Biochemist: What is the target, and what is the starting binder?

Structural biologist: The target is an ArsR-type helix-turn-helix domain protein, and the binder is a three-helix minibinder of 72 residues. All structures and binding effects here are computed estimates, untested by experiment.

Target: MDREPARVLFTALGDSTRRAIFQQLTLEGELTVGRLTDHAGISQPAVSKHLAVLRHAGLVEGRKEGRETYYHATSQGLAPLIDWLQVYGVFWRDRLDALSDVLDRMDT

Starting binder: SPSEREDLRAIRDGIDAMRRLLDAAERGSDAVAPALDEVYEALDEVRRRARTSIMPLLAEFLLDFFEFLGGQ

The site spans helices near both ends of the target, with hydrophobic residues such as Phe10, Leu85, Trp92 and Leu103 among charged ones such as Arg93 and Asp104. Each candidate is compared with its parent, the best binder so far.

Biochemist: How would binding shift with I11V+R19F+D23Q+L62I? Binder Ile11 and Leu62 touch target Leu103 and Leu99, while binder Arg19 and Asp23 form salt bridges with target Asp97 and Arg93.

Structural biologist: It is predicted to weaken sharply, with no reliable placement on the target. Removing both charge pairs may contribute, but no mutation is isolated.

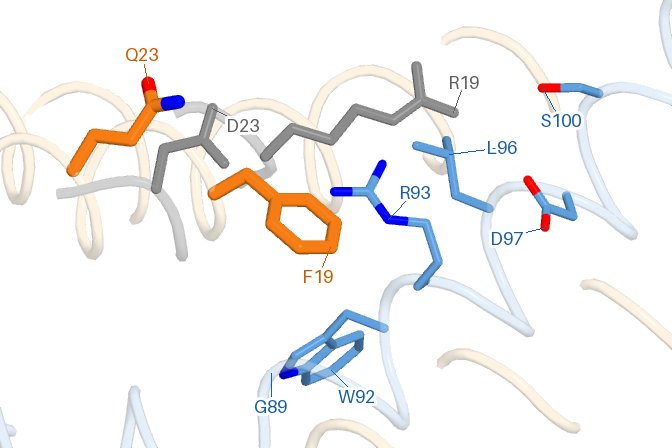
R19F and D23Q near target Arg93 and Asp97, with old side chains gray, new ones orange and target residues blue. Each close-up shows one of several predicted models, with close polar atoms joined by dashes; the text counts only contacts that most of the models share.

Biochemist: Binder Leu36 grazes target Phe10, Leu13 and Leu81. Is L36V better, worse or the same?

Structural biologist: About the same, by prediction, so the parent stays. Val36 rests against target Leu13, and binder Ala33 reaches target Phe22. A slightly shorter hydrophobic side chain seems sufficient.

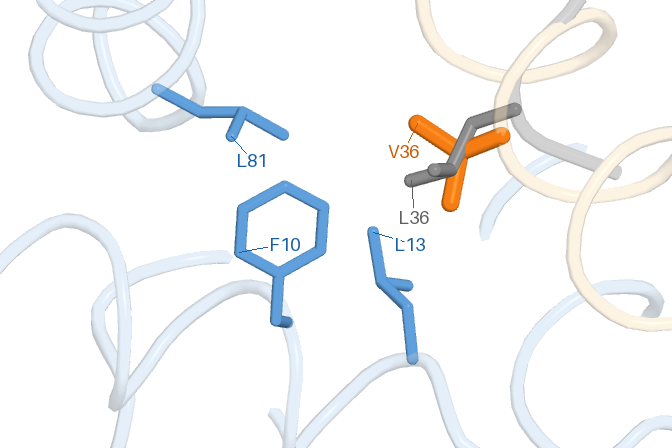
L36V with target Phe10, Leu13 and Leu81.

Biochemist: Would I11Y+M18I+A25H+M55F be stronger or weaker? Binder Ile11 meets target Leu103, Met18 meets target Leu96, and Met55 brushes target Met106. Binder Ala25 touches target Leu85, and its backbone hydrogen-bonds to target Gln86.

Structural biologist: Far weaker in the prediction, which finds no dependable binding arrangement. The added rings might crowd the interface, though that is only an inference.

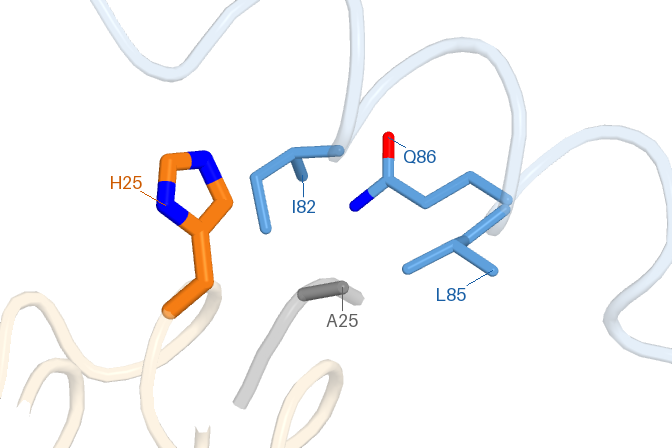
A25H with target Ile82, Leu85 and Gln86.

Biochemist: Binder Leu58 lies against target Met106. Would L58P loosen the hold?

Structural biologist: No, the predicted hold tightens, and this becomes the parent. Pro58 touches target Leu103 as well as Met106, while binder Ala33 and Gln72 pick up target Phe22 and Thr11. Proline is often tolerated near the start of a helix, and its compact ring may fit well here.

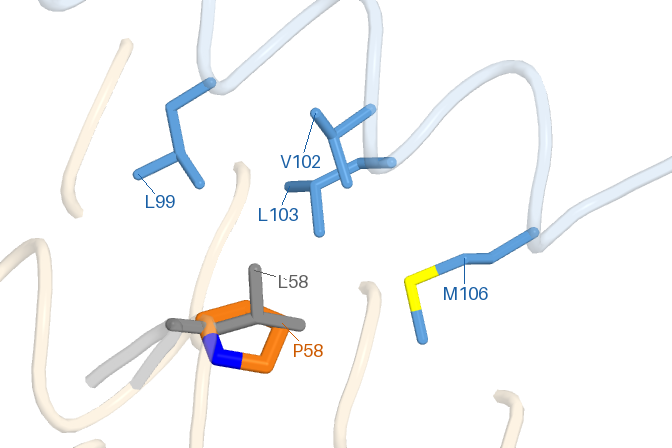
L58P with target Leu99, Val102, Leu103 and Met106.

Biochemist: Binder Gly71, in the tail, skims target Phe10. Does G71V compromise recognition?

Structural biologist: No, predicted recognition is essentially unaffected, and the parent stands. Val71 only brushes target Thr11, probably burying too little surface to matter.

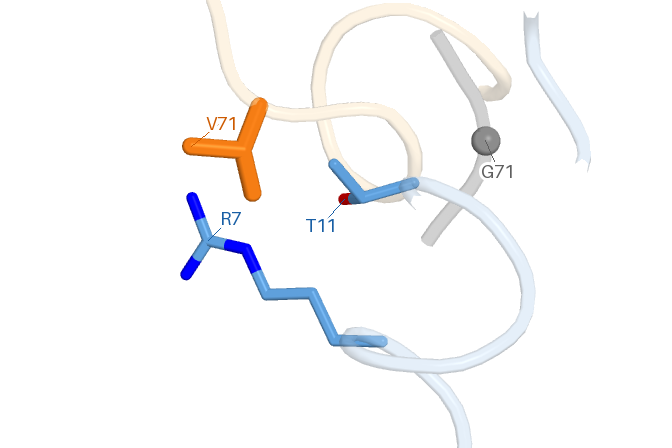
G71V near target Arg7 and Thr11, with the parent laid onto the new pose.

Biochemist: Binder Phe65 contacts target Trp92, Arg95 and Leu96. Would F65M mature affinity?

Structural biologist: Yes, predicted affinity improves, and Met65 is carried forward. It has the same partners, so the contacts don't explain the gain. A flexible chain may settle among them more easily than a rigid ring.

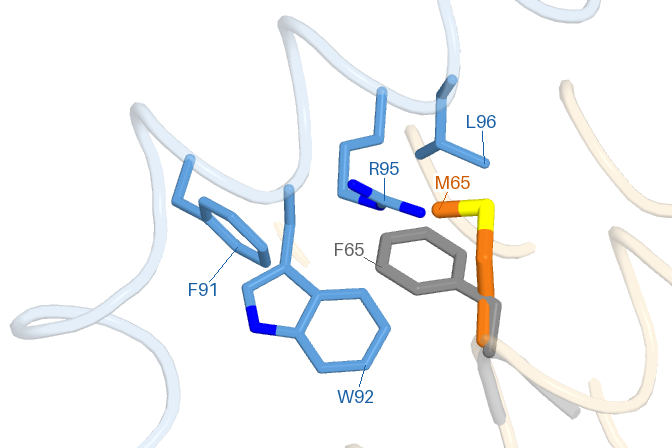
F65M with target Phe91, Trp92, Arg95 and Leu96.

Biochemist: What would L8N+P58L+A59H+F66Q do? Binder Leu8 touches target Asp107, Pro58 touches target Leu103 and Met106, and Phe66 touches target Phe10. Binder Ala59 has no regular partner.

Structural biologist: Predicted binding weakens greatly. Asn8 reaches target Leu103, but Leu58, His59 and Gln66 make no lasting contact. Losing hydrophobic packing at both ends of the binder's third helix could be responsible.

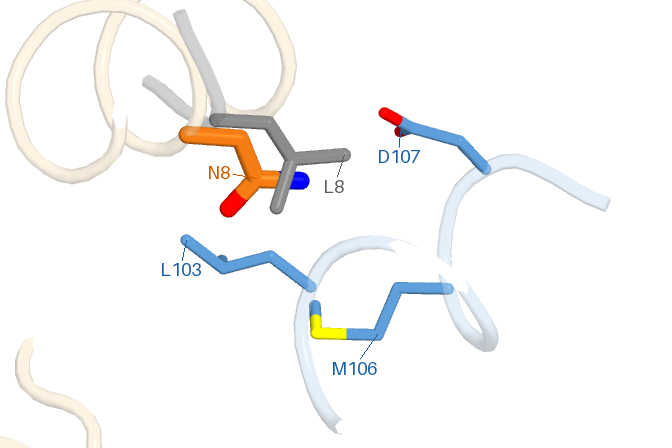
L8N with target Leu103, Met106 and Asp107.

Biochemist: Binder Leu21 sits against target Leu85. Is L21E better, worse or the same?

Structural biologist: Much worse, by prediction, and the binder has no convincing placement. This mutation acts alone, probably by forcing a charge into a hydrophobic spot where it cannot stay hydrated.

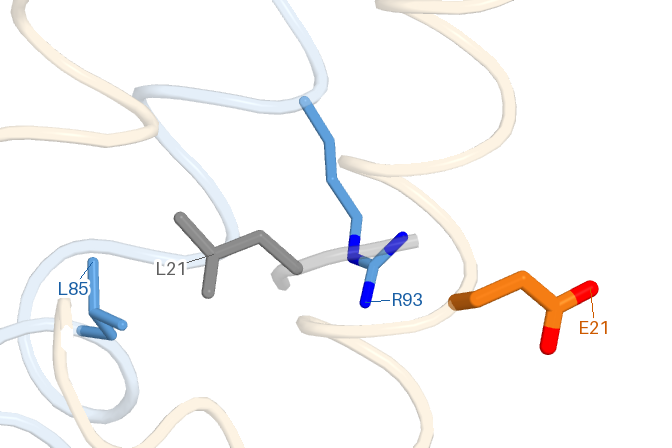
L21E near target Leu85 and Arg93, laid onto the parent's pose.

Biochemist: Would E6A+L8N+P58L+A59H be stronger or weaker? Binder Glu6 and Ala59 lack regular partners, while Leu8 meets target Asp107 and Pro58 meets target Leu103 and Met106.

Structural biologist: Neither; it is predicted to be about equivalent, and the parent stays. Asn8 touches target Leu103, and Leu58 spans target Leu99, Val102, Leu103 and Met106. So proline is not indispensable. The comparison also points to F66Q in the earlier, overlapping candidate, unless E6A compensates here.

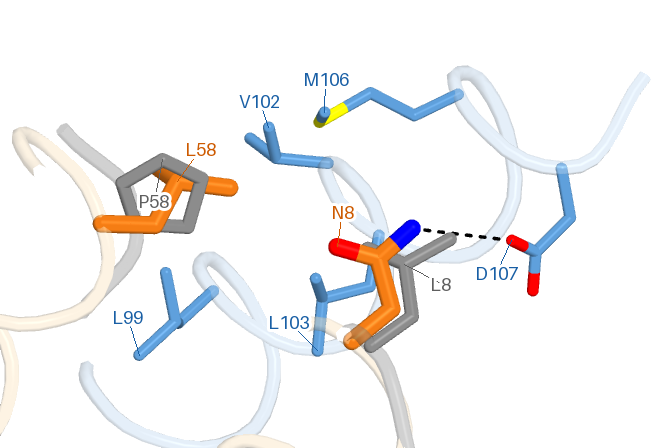
P58L and L8N with target Leu99, Val102, Leu103, Met106 and Asp107.

Biochemist: Would D23W+A25V+G28K+G71K loosen the hold? Binder Asp23 pairs with target Arg93, and Ala25 meets target Leu85 and Gln86. Binder Gly28 skims target Ile82 and Gln86, and Gly71 skims target Phe10.

Structural biologist: Yes, the modelled hold loosens greatly. Trp23 and Lys28 find no stable partner, Val25 moves to target Leu78 and Ile82, and Lys71 grazes target Arg7. Target Arg93 loses its salt bridges to binder positions 23 and 26, a plausible cost.

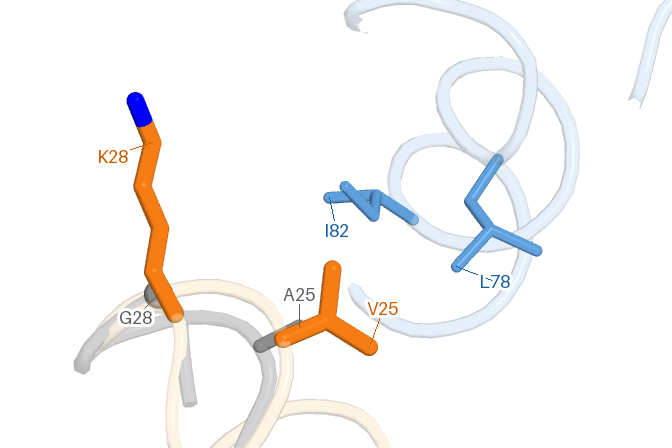
A25V and G28K near target Leu78 and Ile82, with the parent laid onto the new pose.

Biochemist: Does A25L+D37Y+L69M+G71M compromise recognition? Binder Ala25 meets target Leu85 and Gln86, and Asp37 pairs with target Arg19. Binder Leu69 contacts target Phe10, Trp84, Leu85 and Trp92, while Gly71 brushes target Phe10.

Structural biologist: Yes, predicted recognition suffers. Leu25 and Met69 keep those neighbors, Tyr37 meets target Phe22 and Gln23, and Met71 meets target Arg7. But the backbone hydrogen bonds from binder positions 25 and 69 disappear, as does the Asp37 salt bridge, although binder Asp44 now pairs with that arginine. The extra bulk may disturb the fit.

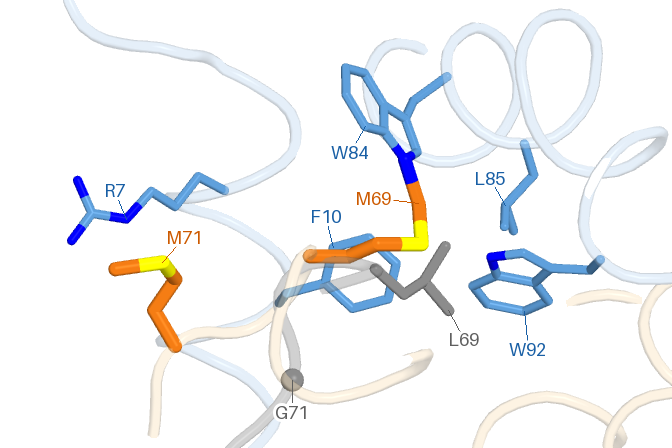
L69M and G71M with target Arg7, Phe10, Trp84, Leu85 and Trp92.

Biochemist: Would R5E+M55K+L62E+M65K mature affinity? Binder Arg5 grazes target Asp107, Met55 touches target Met106, Leu62 touches target Leu99, and Met65 touches target Trp92, Arg95 and Leu96.

Structural biologist: No, predicted affinity erodes badly. None of the new residues holds a contact. Charged side chains probably suit this largely hydrophobic strip poorly, though their individual effects are unknown.

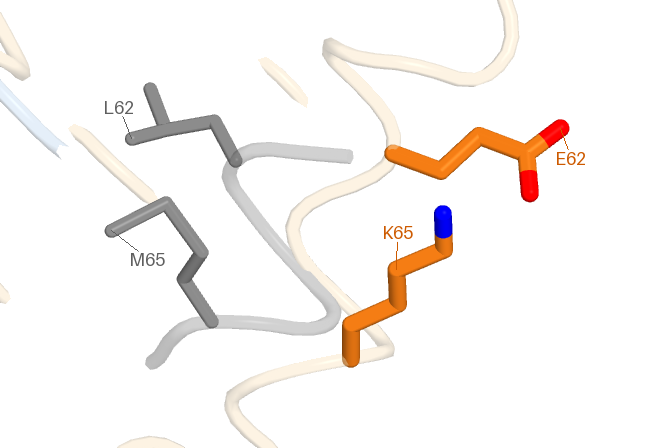
M65K and L62E, with the parent laid onto the new pose and no target residue close enough to draw.

Biochemist: In this parent, binder Leu36 rests against target Phe10 and Leu13. How would L36F shift binding?

Structural biologist: It is predicted to weaken. Phe36 keeps both partners and adds target Leu81, so the contacts alone don't account for it. The ring may be too bulky for a space that accepts leucine or valine.

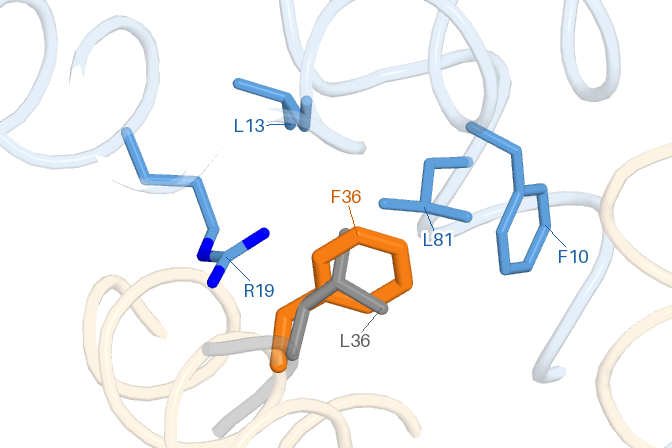
L36F with target Phe10, Leu13, Arg19 and Leu81.

Biochemist: Is I15S+L22Y+D23L+E67D better, worse or the same? Binder Ile15 contacts target Leu96, Leu99 and Ser100, and Leu22 contacts target Leu85, Trp92 and Arg93. Binder Asp23 pairs with target Arg93, and Glu67 brushes target Arg3.

Structural biologist: Far worse in the prediction, and the binder shifts position. Ser15 hydrogen-bonds to target Tyr88 and touches Trp92 and Leu96, while Tyr22 meets target Leu85 and Gln86. Leu23 has no partner, and Asp67 grazes target Arg7. Losing a hydrophobic anchor and a salt bridge together may let the first helix slide.

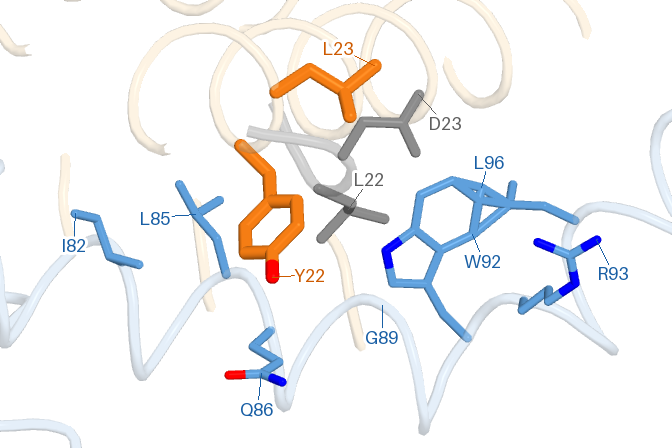
L22Y and D23L with target Leu85, Gln86, Trp92 and Arg93.

Biochemist: Would R12I+L22I+V32L+F68M be stronger or weaker? Binder Arg12 touches target Leu103 and pairs with Asp104, and binder Leu22 meets target Leu85, Trp92 and Arg93. Binder Val32 meets target Ile82, and Phe68 meets target Trp92 and Arg3.

Structural biologist: Much weaker, by prediction, with no trustworthy docking position. Isoleucine cannot replace arginine's salt bridge, but the other mutations may matter as much.

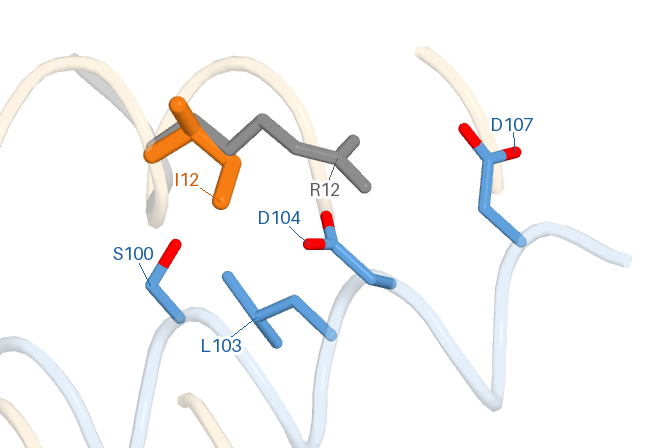
R12I near target Leu103, Asp104 and Asp107, laid onto the parent's pose.

Biochemist: Binder Ser3 makes no consistent contact. Would S3E loosen the hold?

Structural biologist: No, the predicted hold is about unchanged, so the parent remains. Glu3 also stays clear of the target, presumably leaving its charge in water.

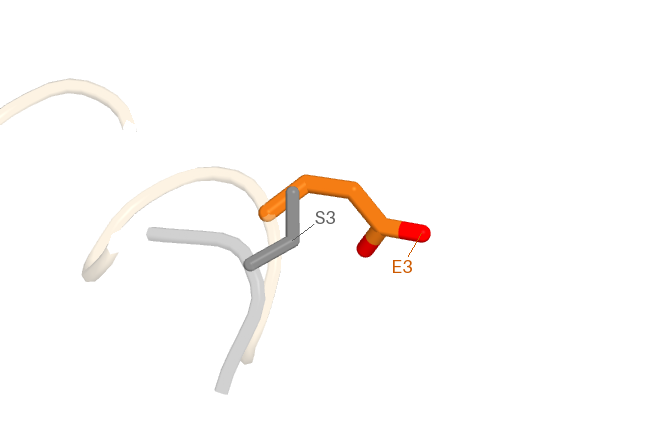
S3E, with no target residue close enough to draw.

Biochemist: Does L36A compromise recognition, given binder Leu36's contact with target Phe10 and Leu13?

Structural biologist: Yes, severely, in the prediction. Ala36 no longer reaches the target and may leave a cavity. With valine tolerated and phenylalanine disfavored, this position seems to need a medium-sized hydrophobic side chain.

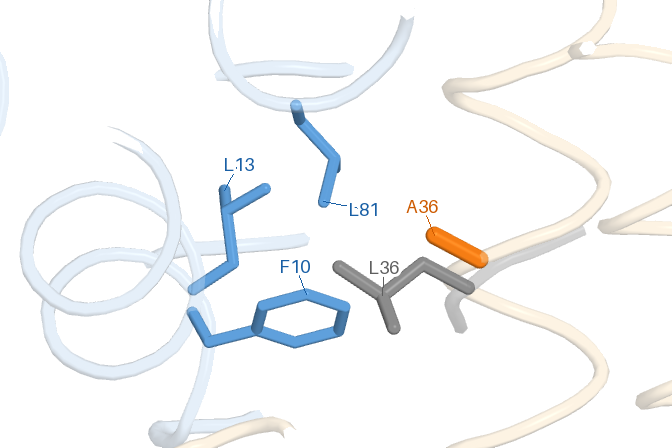
L36A with target Phe10, Leu13 and Leu81.

Biochemist: Would L8F+L22F+A33V+G70I mature affinity? Binder Leu8 touches target Asp107, and Leu22 touches target Leu85, Trp92 and Arg93. Binder Ala33 grazes target Phe22, Gln23 and Leu78, and Gly70 grazes target Arg3 and Phe10.

Structural biologist: Yes, predicted affinity rises, and all four are kept. Binder Phe8 covers target Leu103, Met106 and Asp107. Binder Phe22 lies among target Leu85, Gly89, Trp92 and Leu96, with a backbone hydrogen bond to Arg93. Val33 fits against target Arg19, Phe22, Gln23 and Leu78, and Ile70 meets target Phe10, which binder Phe66 releases. Fuller hydrophobic packing probably helps, but no single mutation can take the credit.

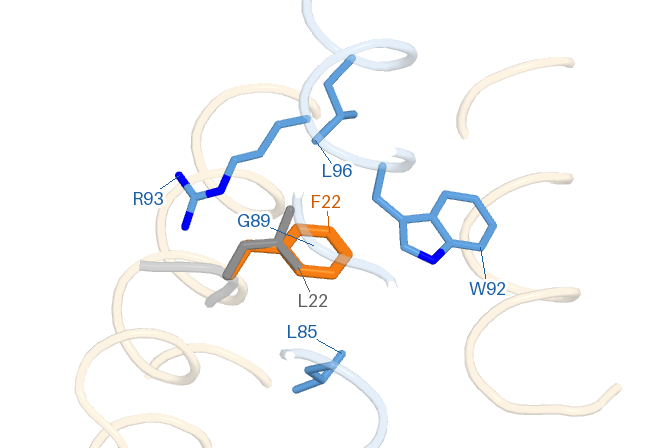
L22F with target Leu85, Gly89, Trp92, Arg93 and Leu96.

Biochemist: Which design comes out best overall?

Structural biologist: That one, carrying L8F+L22F+A33V+L58P+F65M+G70I. It is predicted to bind far better than the start, with a confidently modelled interface.

Final binder: SPSEREDFRAIRDGIDAMRRLFDAAERGSDAVVPALDEVYEALDEVRRRARTSIMPLPAEFLLDMFEFLIGQ

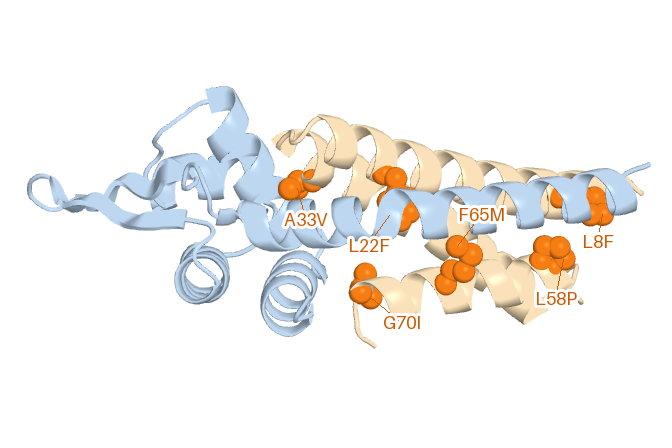
The final complex, with the target pale blue, the binder pale orange and side chains that differ from the start as orange spheres.

Biochemist: So what does this target want from a binder?

Structural biologist: The predictions favor a broad hydrophobic face. Binder Phe8, Ile11, Ile15, Met18, Pro58, Phe61, Leu62 and Met65 line the target helix from Trp92 to Met106, with single mutations supporting proline at 58 and methionine at 65. Binder Leu21, Phe22, Ala25 and Leu69 surround target Leu85. Target Phe10 is served by a medium aliphatic residue at binder position 36 and by Ile70, while binder Val33 covers target Phe22 and Leu78.

The favored designs also keep salt bridges from binder Arg12, Arg19, Asp23 and Asp37 to target Asp104, Asp97, Arg93 and Arg19, respectively, though none is tested alone. The predictions argue against a charge at binder position 21, against alanine or phenylalanine at 36 and, less certainly, against charged or polar residues at 62, 65 and 66.